# Minibinder design review: a bacterial nuclear transport factor 2 family protein

The target is a nuclear transport factor 2 family protein from bacteria.

Target sequence: MIINLSSQRWPAALAAILLACAPAVAEQEPDPEITATVERFHAALNKGDAAAAMALLAPDARILESGHTETRAEYEKGHLSADIEFAQAVPGKREDVSTRQEGSVAWSTSTSRTTGNFKGRAIDSAGTELMVLSKTADGWRIRAIHWSSRSLLKK

Starting binder sequence: NEKLDAFIEELEEEGLSTLEAASRLYDFYKENVNKGDDDTELYFYMQKYLGMSPSTVDYFLKKKQ

Structure prediction before any mutation:
Amino acid sequence: MIINLSSQRWPAALAAILLACAPAVAEQEPDPEITATVERFHAALNKGDAAAAMALLAPDARILESGHTETRAEYEKGHLSADIEFAQAVPGKREDVSTRQEGSVAWSTSTSRTTGNFKGRAIDSAGTELMVLSKTADGWRIRAIHWSSRSLLKK
Amino acid sequence: NEKLDAFIEELEEEGLSTLEAASRLYDFYKENVNKGDDDTELYFYMQKYLGMSPSTVDYFLKKKQ
């Protein structure tokens, strides 16, 4: 700092200021088991394996869709079998998969397009999925799923 | 379908839950639109206006039978 252009410099002990470079905050690479868990859930639906699908849900999991929420037990009771029947009859394709992790919590988002026929009715549906997962002693478990969908069929 | 369009507008003003709206729409459809087993148009309206996935509609219709 120049305060006075004509003055002698003040003797100063120049302390070496060690600028501690803050470590760059590295974004955590997601554990590949997170995506694998989401894939196993969908594979279980495609195979009709209700037990395998349920095993991937945490005990307190919530399923949210169409402004409605279900507990794990409510989903198992009836909605799951409808999802299995539909998945087996009308294959869809998941796209734009994005997975993030912060510590023992993760979230995965994707979109889907499902086209075909189900019980004699044409299906053309665009969907979105959010899954929230947590790491347990036995691996990653799904704690919340939100599904939304929009029919692309014309009148 | 003008009957279904008008009824959907009435339902939207009532602030019903999805399942309540679906039940009302089912009853209206069967009474006023098609009493038979062809639920194709009902399926379309539930998906489009109630945001129900195809599997959710199917599950709901099975429970109504």

All structures here are computed, and every effect on binding is a prediction drawn from them, not a measurement.

## 1. Variant p.Leu19Ser

In the starting binder, which is the first template, Leu19 of helix 2 rests against target His68. Modelled in complex with the target, the p.Leu19Ser variant is seemingly a weaker binder. Ser19 holds no stable contact, probably because it is too short and polar to cover the histidine ring. The template keeps leucine.

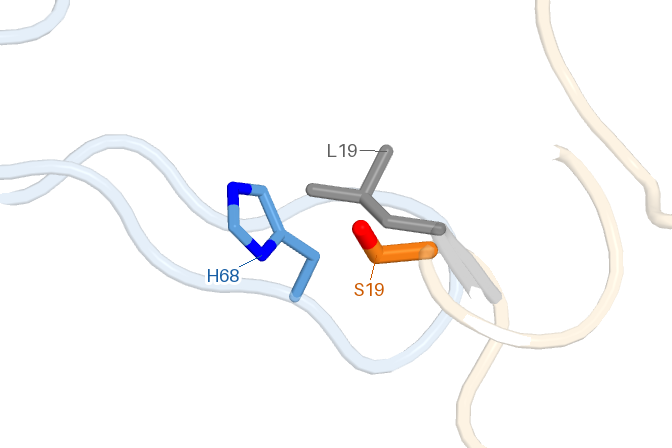
The p.Leu19Ser site beside target His68, with the old side chain gray, the new one orange and the target blue. Each close-up shows one of several predicted models, with close polar atoms joined by dashes; some don't hold up in repeat predictions, and the text doesn't count them.

## 2. Variant p.Tyr59Phe

The binder is changed by p.Tyr59Phe in helix 4, where tyrosine lies against target Gly78, His79 and Ala82. No net effect on binding is predicted. Phenylalanine retains the Gly78 and His79 contacts, suggesting that the ring matters more than its hydroxyl. The mutation is not adopted.

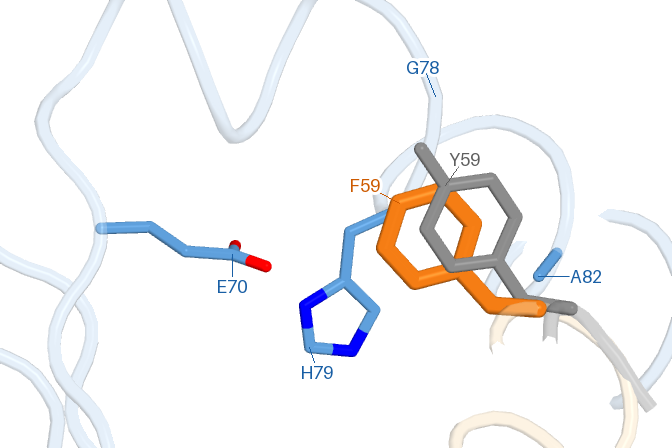
The p.Tyr59Phe site with target Glu70, Gly78, His79 and Ala82.

## 3. Variant p.Asp39Leu, p.Gln47Asn, p.Ser53Leu

Binder loop residue Asp39 grazes target Arg121, Gln47 of helix 3 grazes target Ser151, and loop residue Ser53 hydrogen-bonds to target Glu65. For p.Asp39Leu, p.Gln47Asn and p.Ser53Leu together, the predicted call is worse.

Leu39 stays marginal, while Asn47 bonds to target Ser149 and meets Ser151. Leu53 contacts target Glu65 and Trp147 through Ser149, but bonds to Glu65 only through its backbone. Replacing a hydroxyl with hydrocarbon beside a carboxylate may outweigh the added packing, though no mutation is isolated. The template stands.

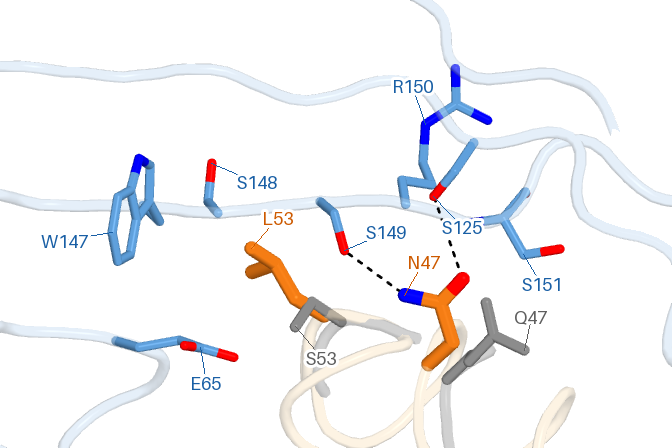
The p.Ser53Leu and p.Gln47Asn sites with target Glu65, Trp147, Ser149 and Ser151.

## 4. Variant p.Thr18Ser, p.Gly51Asn, p.Pro54Lys

Binder Thr18 in helix 2 and the loop backbone at Gly51 both hydrogen-bond to target Ser66, while Pro54 in helix 4 sits against target Phe86 and Ile123. The predicted outcome of p.Thr18Ser, p.Gly51Asn and p.Pro54Lys for engagement of the target is a large loss.

The variant cannot be placed reliably on the target and is dropped. A charged lysine on a hydrophobic patch is one plausible cause, but losing glycine's backbone freedom or threonine's methyl could contribute.

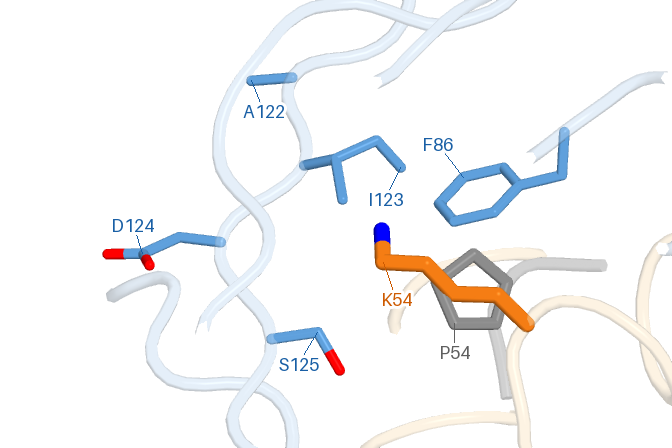
The p.Pro54Lys site, superimposed on the template's pose, with target Phe86, Ile123 and Ser125.

## 5. Variant p.Tyr43Glu, p.Ser55Phe, p.Asp58Tyr

Binder Tyr43 in helix 3 leans on target Arg121. In helix 4, Ser55 bonds to target Asp83 and touches Phe86, while Asp58 contacts target Phe118 and forms a salt bridge with Lys119, close to the like-charged Glu85. The modelled p.Tyr43Glu, p.Ser55Phe and p.Asp58Tyr variant appears to be a far weaker binder.

No dependable binding geometry emerges, and the template stays. The new rings may crowd helix 4 while removing its polar pairings, although the three effects cannot be separated.

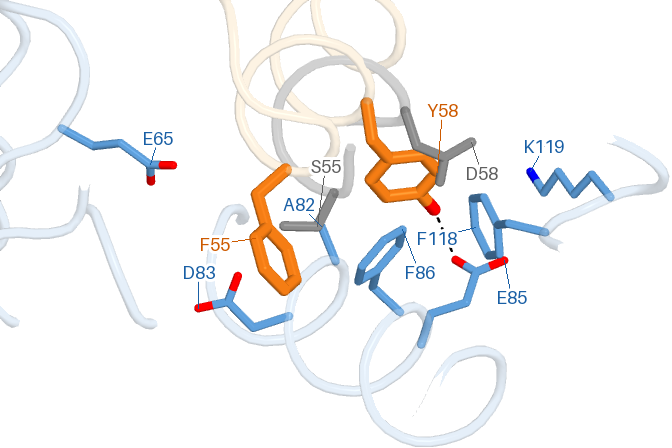
The p.Ser55Phe and p.Asp58Tyr sites with target Asp83, Phe86, Phe118 and Lys119.

## 6. Variant p.Met52Ser

The mutation p.Met52Ser replaces a binder loop methionine that only brushes target Ser66 and Ser149. What follows for predicted binding is essentially no change. Ser52 bonds to target Ser66 through both backbone and side chain, while binder Phe44 loses target Leu153. New hydrogen bonds may do little more than replace bonds to water. Methionine stays.

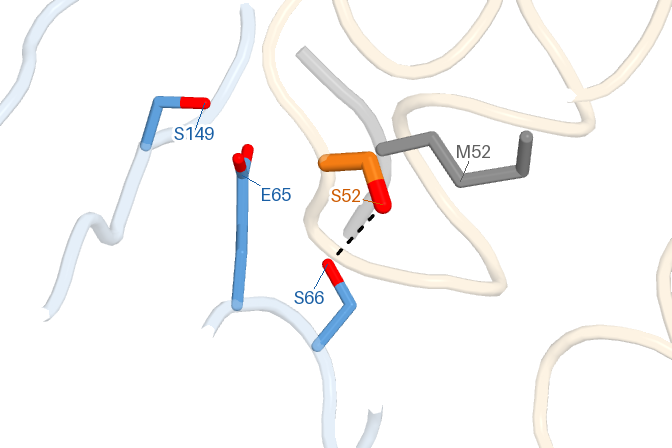
The p.Met52Ser site with target Glu65, Ser66 and Ser149.

## 7. Variant p.Ser55Phe, p.Thr56Ser, p.Asp58Trp

Along binder helix 4, Ser55 engages target Asp83 and Phe86, Thr56 skims target Glu65 and His79, and Asp58 engages target Phe118 and Lys119. The computed call on p.Ser55Phe, p.Thr56Ser and p.Asp58Trp is far worse.

The complex is too uncertain to assign contacts, and nothing is kept. As in variant 5, aromatic bulk at binder positions 55 and 58 is a likely but unisolated cause.

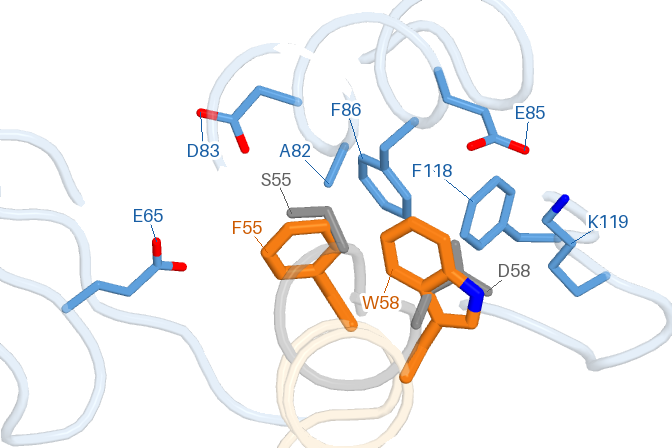
The p.Asp58Trp and p.Ser55Phe sites with target Asp83, Phe86, Phe118 and Lys119.

## 8. Variant p.Tyr43Gln

The ring of binder Tyr43 lies against target Arg121. The expected outcome of p.Tyr43Gln for target engagement is no appreciable change. Glutamine still lies against the arginine and adds a hydrogen bond to it, which perhaps compensates for the missing ring. The template retains tyrosine.

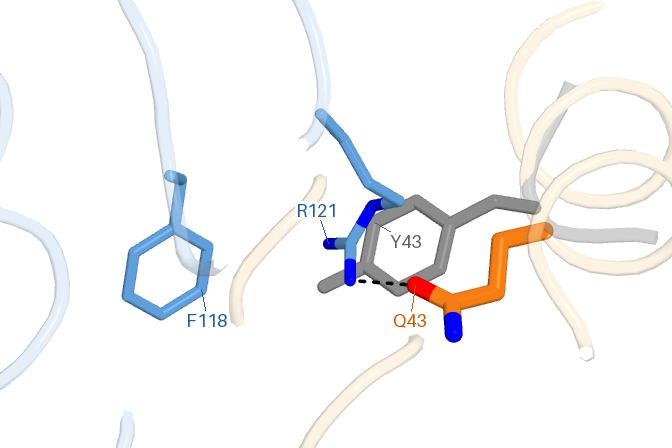
The p.Tyr43Gln site with target Phe118 and Arg121.

## 9. Variant p.Leu61Phe

Leu61 in binder helix 4 has no persistent contact with the target. In the modelled complex, the p.Leu61Phe variant is seemingly a stronger binder, and it becomes the template.

Phe61 itself scarcely reaches target Arg121, but binder Asp39 gains a salt bridge to that arginine and binder Tyr43 now meets target Ile123. The benefit may be indirect, with the larger ring settling other side chains against the target.

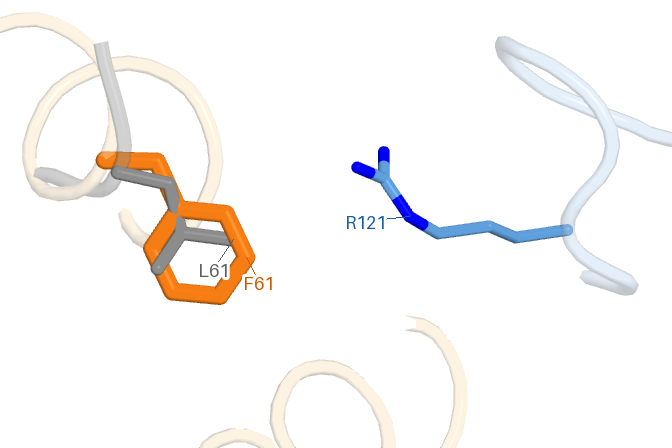
The p.Leu61Phe site with target Arg121.

## 10. Variant p.Thr56Glu

The binder is changed by p.Thr56Glu, at a threonine that in this template hydrogen-bonds to target Glu65. The predicted consequence is impaired binding. Glu56 bonds to target Ser66 but presses its negative charge against Glu65, and binder Asp39 loses its bridge to target Arg121. Repulsion between the carboxylates is the likely cost, and threonine stays.

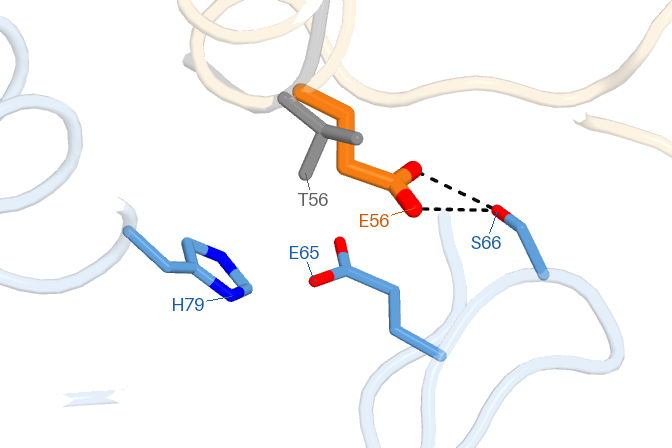
The p.Thr56Glu site with target Glu65, Ser66 and His79.

## 11. Variant p.Tyr43Asp, p.Thr56Ala, p.Asp58Phe

Binder Tyr43 covers target Arg121 and Ile123, Thr56 bonds to target Glu65, and Asp58 pairs with target Lys119. For p.Tyr43Asp, p.Thr56Ala and p.Asp58Phe, the predicted call is far worse.

No trustworthy placement results, and the template is unchanged. The mutations remove a packing ring, a hydroxyl and a salt-bridging charge at once, so any or all may be responsible.

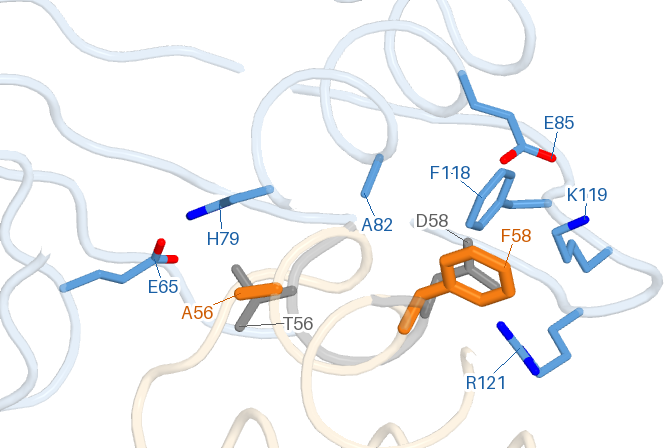
The p.Asp58Phe and p.Thr56Ala sites with target Glu65, His79, Phe118 and Lys119.

## 12. Variant p.Ser55Asp

Binder Ser55 hydrogen-bonds to target Asp83 beside the ring of Phe86. The computed outcome of p.Ser55Asp for engagement is a large loss. This mutation alone leaves the binder without a reliable bound position, and it is rejected. Aspartate probably turns a hydrogen bond into charge repulsion, at a spot poorly suited to burying a charge.

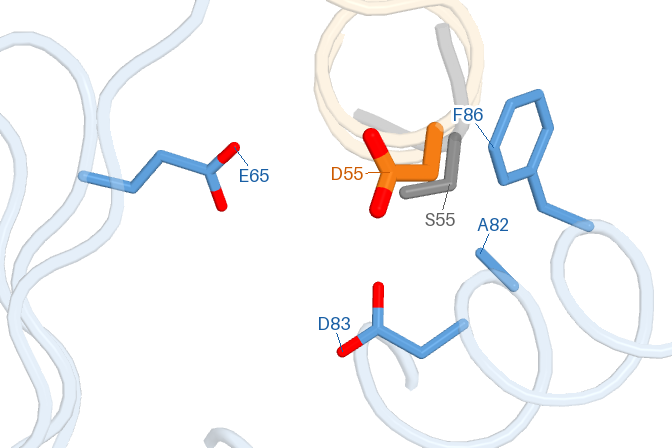
The p.Ser55Asp site with target Glu65, Ala82, Asp83 and Phe86.

## 13. Variant p.Thr40Val, p.Tyr43Phe, p.Thr56Gln

In binder helix 3, Thr40 lightly touches target Arg121, and Tyr43 rests on target Arg121 and Ile123. Binder Thr56 bonds to target Glu65. Modelled with the target, the p.Thr40Val, p.Tyr43Phe and p.Thr56Gln variant appears to bind more strongly, and it becomes the template.

Val40 remains peripheral, Phe43 keeps the tyrosine's partners, and Gln56 lies against target Glu65 while bonding to Ser66. Target Arg121 gains a salt bridge from binder Asp58 and packing from binder Phe61, although contacts with target Ser66, Ser125 and Ser149 lapse elsewhere. A better fit around the arginine may explain the gain, but no single mutation can take the credit.

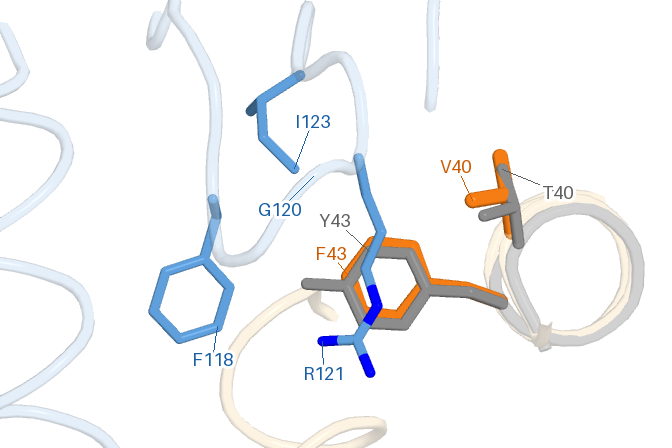
The p.Tyr43Phe and p.Thr40Val sites with target Phe118, Gly120, Arg121 and Ile123.

## 14. Variant p.Gln56Thr

The mutation p.Gln56Thr restores the starting residue where binder Gln56 touches target Glu65 and bonds to Ser66. What follows is a predicted enhancement of binding, making this variant the template.

Thr56 hydrogen-bonds to target Glu65 and His79, and the backbone of binder Ser53 also bonds to Glu65. A short hydroxyl side chain seems to suit this site better than glutamine or glutamate. By implication, the gain in variant 13 comes from p.Thr40Val, p.Tyr43Phe or both.

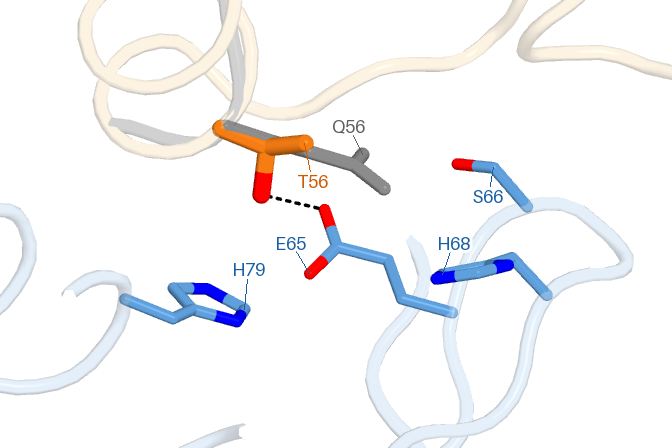
The p.Gln56Thr site with target Glu65, Ser66, His68 and His79.

## 15. Variant p.Pro54Leu

Binder Pro54, at the start of helix 4, nestles against target Phe86 and Ile123. The computed call on p.Pro54Leu is far worse.

Leucine touches the same residues, so the local contacts do not explain the result. Elsewhere, binder Phe43 loses target Ile123, binder Phe44 trades target Lys155 for Arg121 and Ile123, and binder Asp58 loses its bridge to Arg121. Proline's compact, rigid ring may be needed to seat the helices, and it stays.

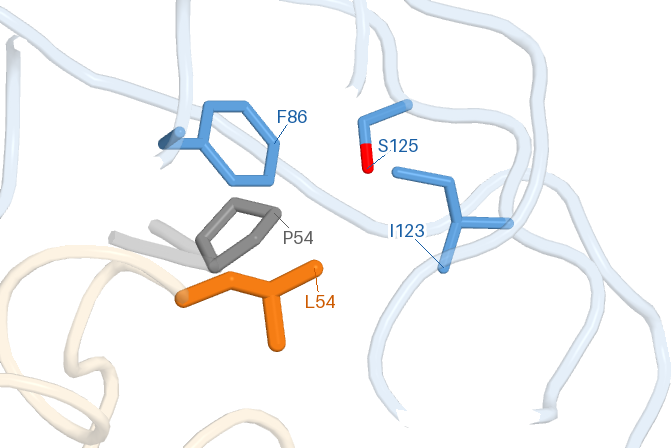
The p.Pro54Leu site with target Phe86, Ile123 and Ser125.

## 16. Variant p.Ser55Thr

The mutation p.Ser55Thr adds a methyl group to the binder serine that bonds to target Asp83 and touches Phe86. Its predicted outcome for engagement is a large loss.

Thr55 keeps both contacts and adds target Ala82. However, binder Tyr59 loses Ala82, binder Thr56 loses its bond to target His79, and binder Ser53 loses its backbone bond to target Glu65. Even a methyl seems enough to displace the neighbours, consistent with the poor predictions for every variant carrying a larger residue here. Serine is retained.

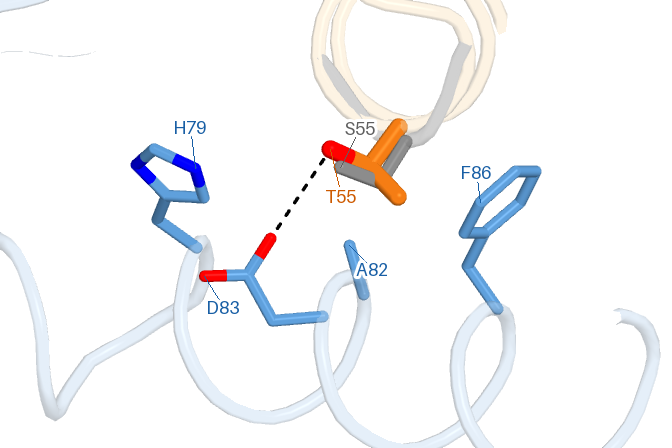
The p.Ser55Thr site with target His79, Ala82, Asp83 and Phe86.

## What the predictions favor

The best design is variant 14, which carries p.Thr40Val, p.Tyr43Phe and p.Leu61Phe and is predicted to bind far better than the start.

Final binder sequence: NEKLDAFIEELEEEGLSTLEAASRLYDFYKENVNKGDDDVELFFYMQKYLGMSPSTVDYFFKKKQ

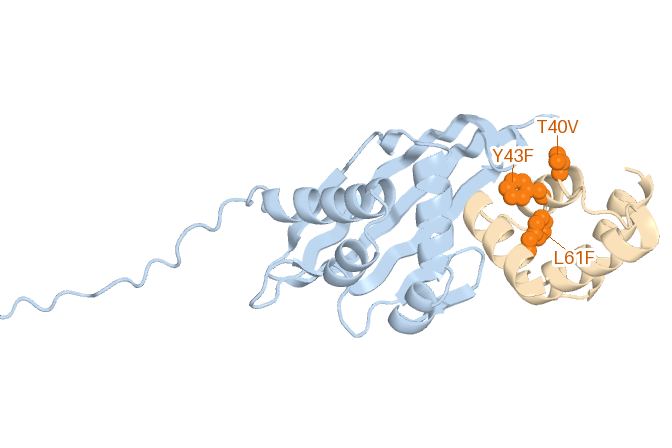
The final complex, with the target pale blue, the binder pale orange and side chains that differ from the start as orange spheres.

The predictions favor compact residues at the start of binder helix 4: proline at 54 against target Phe86 and Ile123, serine at 55 for target Asp83, and threonine at 56 for target Glu65 and His79. Binder Ser53 bonds to target Glu65, and binder Asp58 bridges target Lys119 and Arg121. Both look worth keeping, though neither is tested alone.

Around this core, the models favor leucine at binder position 19 against target His68, and the hydrophobic set of binder Val40, Phe43 and Phe61 near target Arg121. Either tyrosine or phenylalanine serves at binder position 59, and position 52 tolerates serine.

The predictions argue against enlarging binder positions 54 to 56, placing acids beside target Glu65 or Asp83, and, less certainly, putting aromatic rings at binder position 58. Added contacts alone are a poor guide, since the favored changes preserve the fit of the small core residues.